Tuning a nanobody against DsrE

The surface this nanobody covers on the sulfur reduction protein DsrE, from Pseudomonadota, combines several helices with a loop whose backbone is open to hydrogen bonding. The binder meets it with CDR3, parts of CDR1 and CDR2, and its framework.

Target sequence: MSKLAVVLLSDMKESVKVEMAMRFALVAQQEKLLDDLRFYFFGPGVRVPGQILESGSELEKVLQQLLNSGMTTVACVYNARQMGEAEHLQKAEIEARAIGPELTRLVADGYQVMTF

Starting nanobody: QVQLVESGGGLVQPGGSLRLSCAASGFTISDARMGWYRQAPGKQRELVARFRSGGTPKYADSVKGRFTISGDNAKNTVYLQMNSLKPEDTAVYYCNALVFEDTEYSLIIEYWGQGTQVTVSS

Predicted starting complex, target first:
């Protein structure tokens, strides 16, 4: 009955938080203690895929692991458009849609939320 | 309205072959990234293969050389040809689509099929 949403709000100016969010989500999936686990790029976090891919960051492998994991992984389309990240998300092949009302519904449905 | 329907799963002996099909409706596969994921009992879901029309397919290391992803745009269908099957290939196989849908509320939407069982056993 345990359900978790990991919400990444930090961009690569706080690269340790970015790394921790992604690695924690992957470990949590492997532990199989949760009934559902989702990952969201929200606010400044929507910049992360573009930042990782443009810089050739070491975190590219971790991002690819996340995207290949089958975990629901979604970026906020409003933040992405507002910050000019829409093409980066398309190139990274990351689902991008409205997530504000969705996060509210997840909380109502008993999801725990962890922000980074 | 978007729907992905897998077929072609079943029971097969080690060393055998199967071809999975994923019939798509509600979008054109040439405009999407299509893929296959699999999930074995007690394991996490993992990528098997993916491609975008006109692009180079990507495969998991465990299936390279044995599995081939392909598409038929006329039938709006994606295939996974699975050769030299091993017991460790036993899983539910899911079709996956990442579709560009630029609307007021979305840009890119991910869709999943219901899955088809593949069992490799003597």
């Amino acid at each position: 009955m345990s359900k978790l949403a990991v919400v990444l709000l930090s961009d690569m100016k706080e690269s340790v938080k970015v790394e921790m969010a992604m690695r924690f989500a992957l470990v949590a999936q492997q532990e199989k203690l949760l009934d559902d686990l989702r990952f969201y790029f929200f606010g400044p976090g929507v910049r992360v895929p573009g930042q990782i891919l443009e810089s050739g960051s070491e975190l590219e492998k971790v991002l690819q692991q996340l995207l290949n994991s089958g975990m629901t992984t979604v970026a906020c389309v409003y933040n992405a458009r507002q910050m000019g990240e829409a093409e980066h998300l398309q190139k990274a092949e990351i689902e991008a849609r409205a997530i504000g009302p969705e996060l509210t519904r997840l909380v109502a449905d008993g999801y725990q939320v962890m922000t980074f | 309205q978007v729907q992905l329907v897998e077929s072609g799963g079943g029971l097969v002996q080690p060393g055998g072959s199967l071809r999975l099909s994923c019939a798509a409706s509600g979008f054109t596969i040439s405009d999407a990234r299509m893929g296959w994921y699999r999930q074995a009992p007690g394991k996490q879901r993992e990528l098997v293969a993916r491609f975008r029309s006109g692009g180079t397919p990507k495969y998991a290391d465990s299936v390279k050389g044995r599995f081939t992803i392909s598409g038929d745009n006329a039938k709006n269908t994606v295939y996974l040809q699975m050769n030299s099957l091993k017991p460790e290939d036993t899983a539910v196989y899911y079709c996956n689509a990442l579709v560009f849908e630029d609307t007021e509320y979305s840009l890119i939407i991910e869709y999943w099929g219901q899955g088809t069982q593949v069992t490799v056993s003597s």

Numbering runs sequentially along each chain, without an antibody scheme. All structures and binding effects here are computed, and none has been tested experimentally. Every substitution is in the binder, and each round is compared with the current lead, initially the starting design.

1. Q: What does I109R do to a CDR3 residue that packs against target R97? A: Predicted binding is sharply reduced. The variant has no reliable pose, so no contacts are available to explain why.

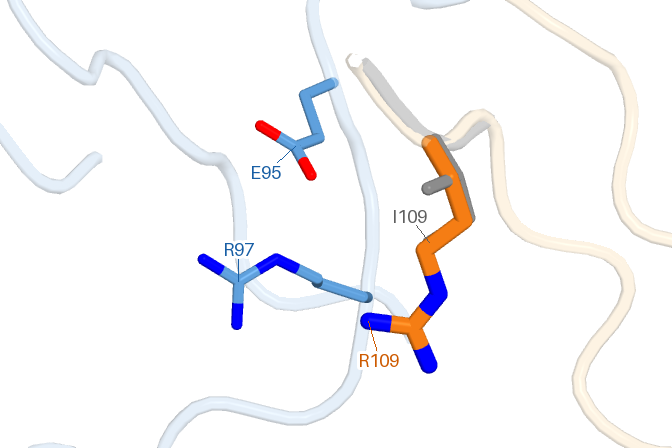
I109R overlaid on the earlier pose near target E95 and R97, with the old side chain gray, the new one orange and target residues blue. The close-ups each come from a single predicted structure, whose polar contacts are dashed; a bond that most other predictions lack is treated as absent in the text.

2. Q: How do R33M and F100Y fare, when R33 in CDR1 forms a salt bridge with target E93 and F100 in CDR3 rests on target Q90? A: The pair is computed to be strongly unfavorable, and the binder cannot be placed with confidence. Methionine cannot keep the salt bridge, though tyrosine may share the blame.

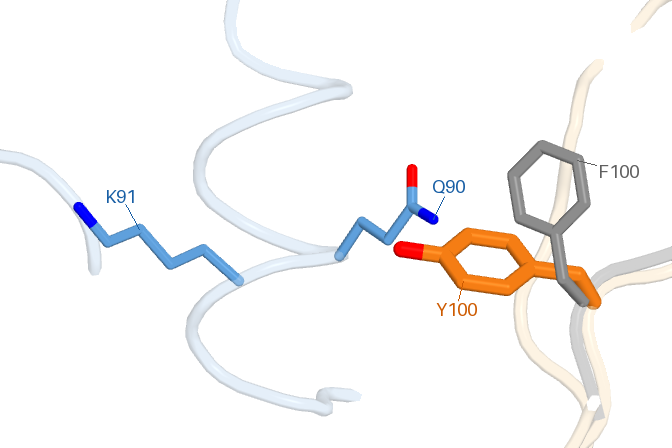
F100Y overlaid on the earlier pose, with target Q90 and K91.

3. Q: What about F100L and T103L, replacing the ring on target Q90 and a CDR3 residue with a backbone hydrogen bond to target R81? A: Predicted binding is greatly reduced, with no dependable pose. Leucine may cover Q90 less well than a ring, but the two effects cannot be separated.

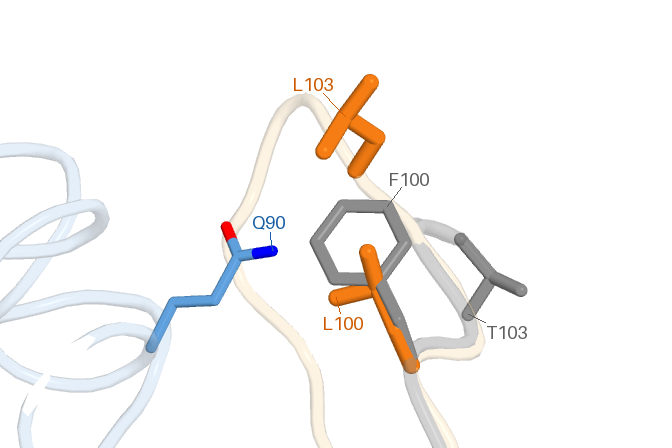
F100L and T103L overlaid on the earlier pose, with target Q90.

4. Q: In CDR3, E104 makes a backbone hydrogen bond to target R81, while L107 packs on target A86 and A96 and pairs with the A96 backbone. What follows from E104F and L107I? A: They are computed to be highly unfavorable, leaving the pose uncertain. Losing an acid near R81 or branching the side chain differently at 107 could be responsible.

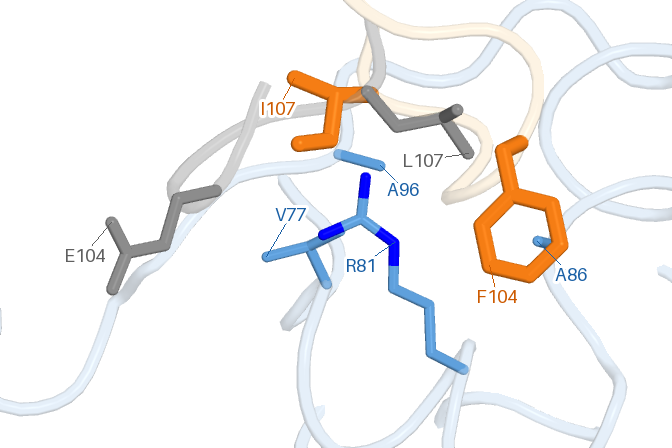
E104F and L107I overlaid on the earlier pose, with target V77, R81, A86 and A96.

5. Q: E110 in CDR3 packs against target E95 and makes a backbone hydrogen bond to it. What happens with E110Q? A: Predicted binding is improved, and this becomes the current lead. Glutamine keeps both contacts while removing a negative charge beside another, which probably relieves repulsion. Binder I108 also gains packing on target L89, although two framework hydrogen bonds disappear.

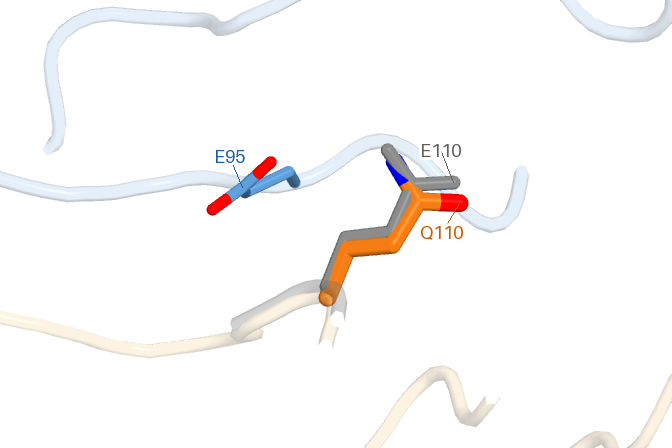
E110Q beside target E95.

6. Q: How do F100W and I108S fare, with F100 on target Q90 and I108 of CDR3 packed against target L89, Q90, I94 and E95? A: Together they are computed to be favorable, and both are carried forward. Tryptophan stays on Q90. Serine gives up the packing but hydrogen-bonds to the backbone of target I94 and A96, preserving the main-chain pairing with A96. Binder Y37 gains a bond to the target L67 backbone. A broader ring and a small hydroxyl may each help, but neither is isolated.

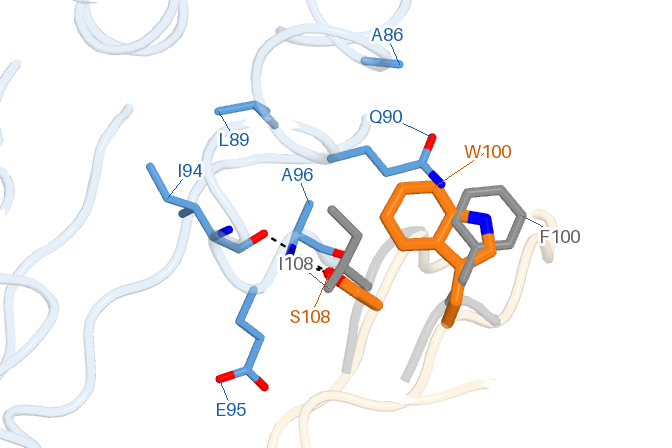
F100W and I108S with target L89, Q90, I94, E95 and A96.

7. Q: E104 and S106 both make backbone hydrogen bonds to target R81, and S106 also touches target R97. What do E104D and S106D bring? A: Predicted binding is much reduced. Those contacts survive, but binder L107 loses its packing on target V77 and R81. The aspartates may distort CDR3 despite having a charge that suits nearby arginines.

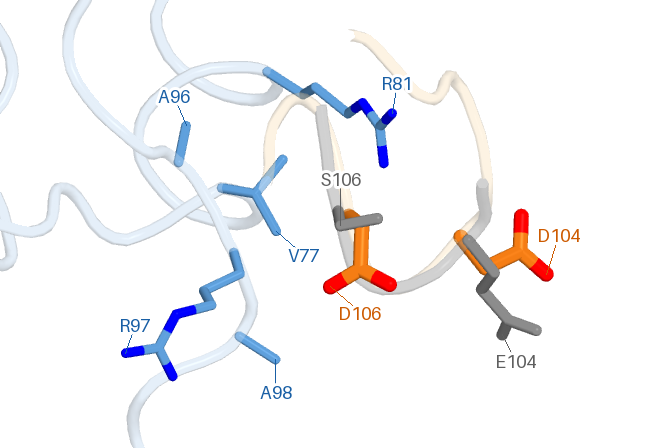
E104D and S106D with target V77, R81 and R97.

8. Q: What comes of G55R, at a CDR2 position with no steady target contact, plus Y105T, where the CDR3 tyrosine packs on target A98 and pairs with its backbone? A: The combination is computed to be very unfavorable. R55 finds no lasting partner, and T105 loses A98 and only grazes target V77 and R81. Binder D102 and T103 lose their bonds to R81, suggesting that the tyrosine steadies this stretch.

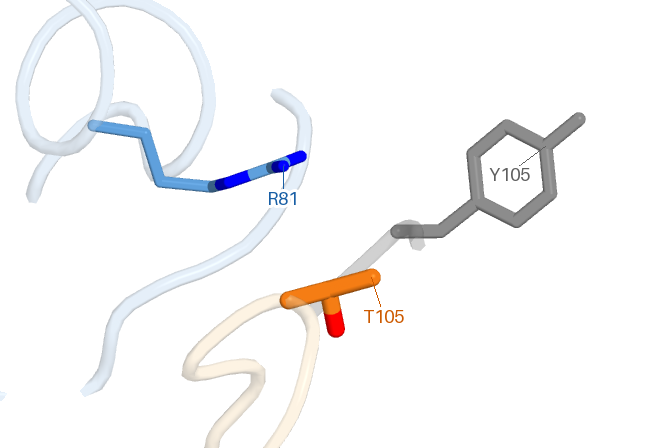
Y105T near target R81, with the old binder overlaid on the new pose.

9. Q: R50 in CDR2 hydrogen-bonds to target N68 and forms a salt bridge with target E93, while I109 skims target E95 and R97. How do R50D and I109L fare? A: Predicted binding is heavily reduced. L109 packs on R97, but D50 holds no steady contact, and framework bonds to target L67 and N68 vanish. Reversing the charge near E93 is the likelier cause.

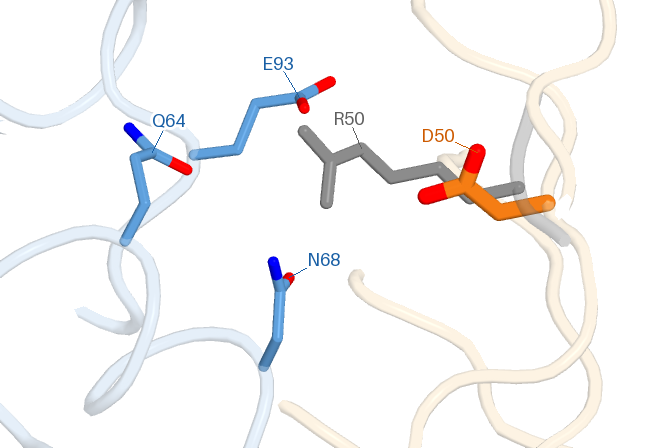
R50D with target Q64, N68 and E93.

10. Q: What if R33S and R50Q replace two arginines that form salt bridges with target E93? A: The pair is computed to be unfavorable. Both new residues hydrogen-bond to E93, and binder K58 reaches target N68. Neutral hydrogen bonds seem an incomplete replacement for charge pairing.

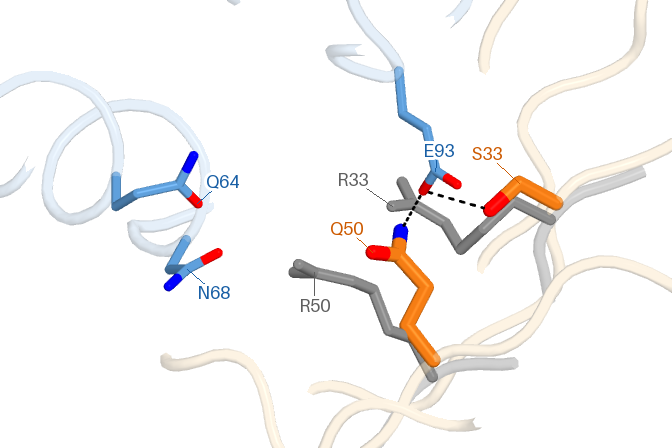
R33S and R50Q with target Q64, N68 and E93.

11. Q: What does G55R do alone, replacing a glycine with no steady target contact? A: Predicted binding is essentially unchanged, and the current lead stays. Arginine has no lasting partner either, which points to Y105T as the trouble in round 8. Binder Y37 loses its bond to target L67 here too, so that bond appears dispensable.

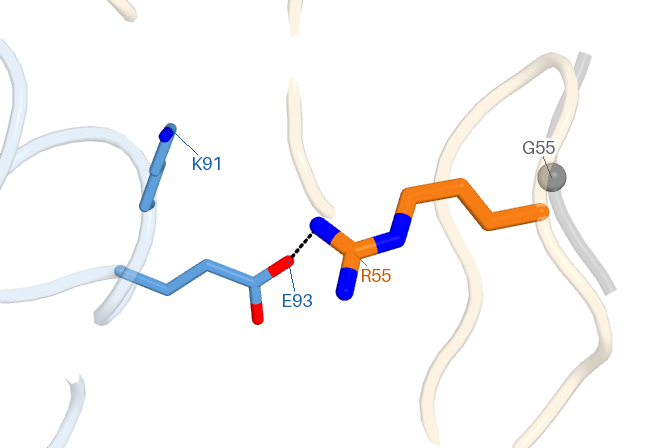
G55R with target K91 and E93.

12. Q: How does S106G affect the serine that rests on target R97 and makes a backbone hydrogen bond to target R81? A: Predicted binding is steeply reduced. Glycine keeps the bond but loses the packing. Its extra flexibility may also make the bound shape of CDR3 costlier to hold.

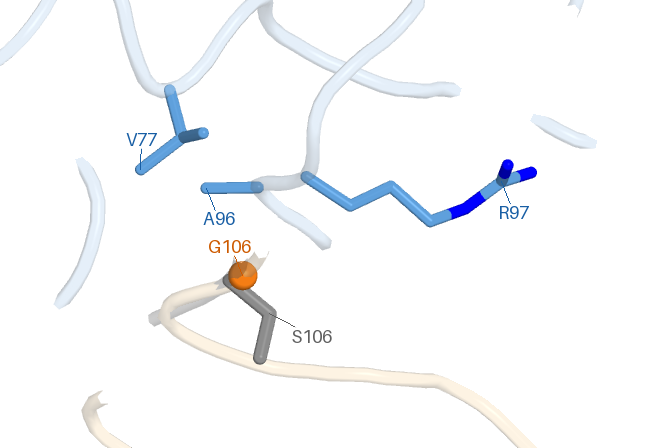
S106G with target V77, A96 and R97.

13. Q: And G55R with S106G, changing both the noncontacting glycine and the serine against target R81 and R97? A: This is computed to be strongly unfavorable. R55 still has no steady partner, and G106 only brushes the target. Given the single substitutions, S106G probably accounts for the drop.

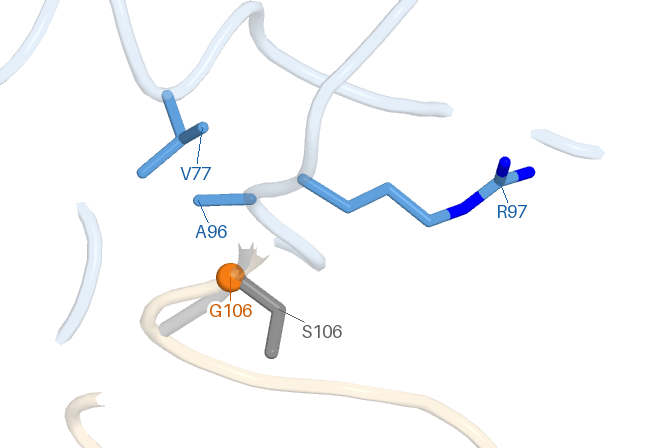
S106G in the double variant, with target V77, A96 and R97.

14. Q: What do T103I and E104Y do at two positions whose backbones hydrogen-bond to target R81? A: Predicted binding is greatly reduced. Both bonds persist, while binder S106 and W112 lose packing on target R97 and G70, respectively. The contacts give no clear cause, though every pair that replaces E104 has fared poorly.

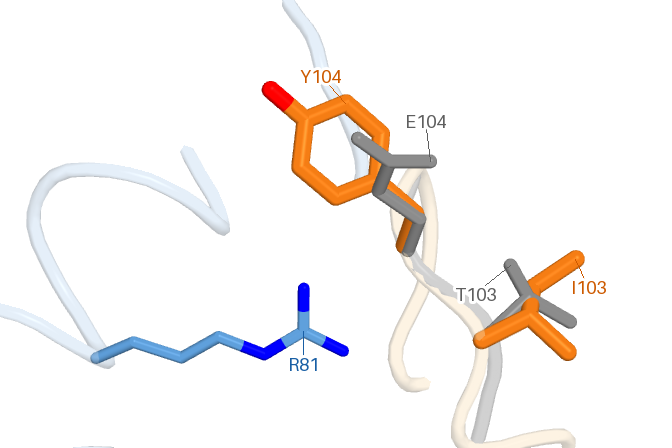
T103I and E104Y beside target R81.

15. Q: L107 nestles among target V77, R81, A86 and A96 and pairs with the A96 backbone. What is the effect of L107D? A: It is computed to be highly unfavorable. Aspartate makes only glancing contacts, and binder T103 and Y105 lose backbone bonds to target R81 and A98. This largely nonpolar pocket probably accommodates a charge badly.

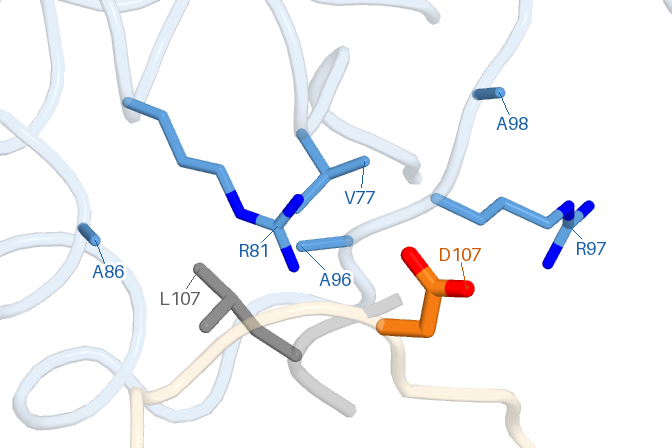
L107D with target V77, R81, A86 and A96.

16. Q: How do R50K and I109R fare, with R50 bonded to target N68 and E93, and I109 lightly touching target E95 and R97? A: Predicted binding is improved, and both join the current lead. Lysine keeps the E93 salt bridge without the N68 bond. R109 packs on R97 despite their like charges, and binder S106 loses its bond to target R81. Neither substitution can claim the gain alone. The contrast with round 1 suggests that the effect of I109R depends on the surrounding sequence.

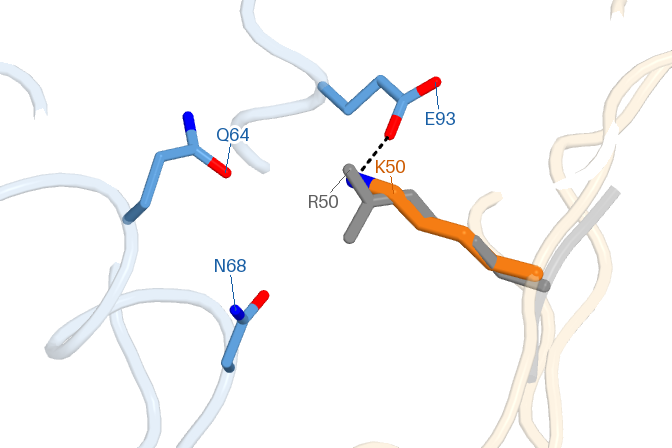
R50K with target Q64, N68 and E93.

17. Q: What about K50Q and S106T, where K50 forms a salt bridge with target E93 and S106 now only brushes the target? A: Predicted binding is reduced. T106 packs on target R97, but Q50 scarcely reaches E93. The lost positive charge is a plausible cause, as in round 10, although threonine may contribute.

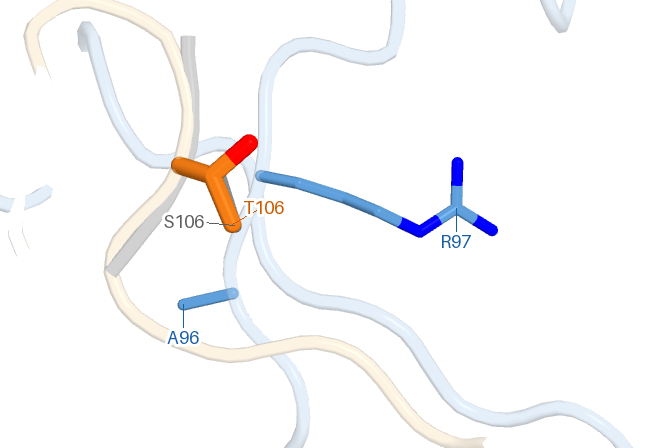
S106T with target A96 and R97.

18. Q: W100 lies on target Q90, and S108 hydrogen-bonds to the backbone of target I94 and A96. What follows from W100L and S108N? A: The pair is computed to be very unfavorable. Leucine makes little contact with Q90. Asparagine keeps the I94 bond and the main-chain pairing and packs on target E95, but lacks serine's extra bond to A96. Either loss could matter.

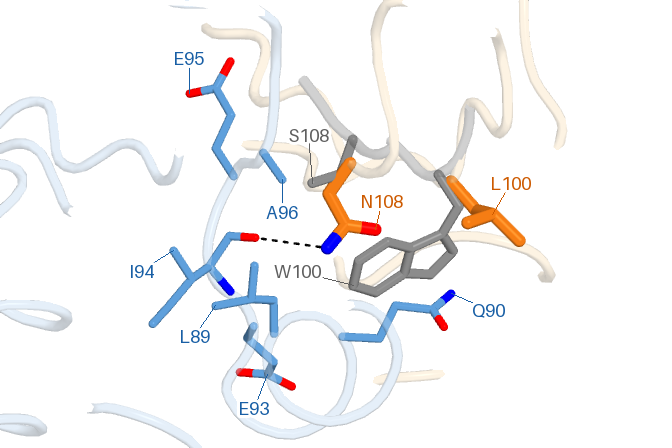
W100L and S108N with target Q90, I94, E95 and A96.

The best design overall comes from round 16 and carries R50K, F100W, I108S, I109R and E110Q. Its modeled interface is confident, and predicted binding is greatly improved over the start.

Final nanobody: QVQLVESGGGLVQPGGSLRLSCAASGFTISDARMGWYRQAPGKQRELVAKFRSGGTPKYADSVKGRFTISGDNAKNTVYLQMNSLKPEDTAVYYCNALVWEDTEYSLSRQYWGQGTQVTVSS

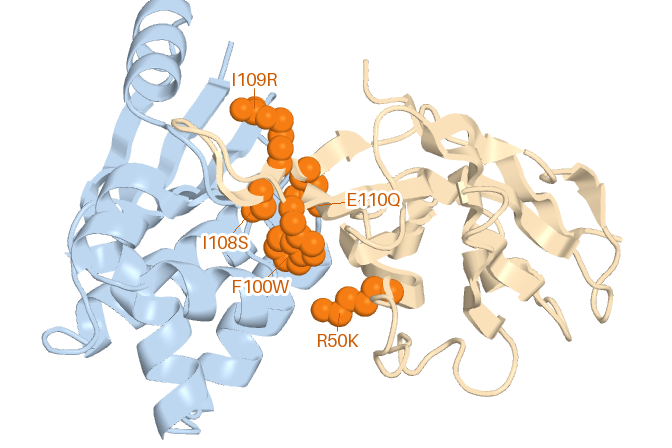
The final complex, with the target pale blue, the binder pale orange and side chains that differ from the start as orange spheres.

So what does DsrE want? The predictions favor a CDR3 that pairs with the backbone of target A96 and A98, with binder Y105 on A98, serine retained at 106, and hydrophobic L107 in the pocket by target V77 and A86. They favor positive residues at binder 33, 50 and 52 around target E93, and neutral Q110 beside target E95. Binder W100 on target Q90 and S108 against the loop backbone are supported as a pair, as are K50 and R109. Binder D102, T103 and E104 hold target R81, while framework Y37, L47 and W112 cover target N68 and G70, though those framework residues are never varied.

The predictions argue against glycine at 106, aspartate at 107 and threonine at 105. On the evidence of paired substitutions, they also discourage leucine at 100, replacing T103 or E104, and removing positive charge around target E93.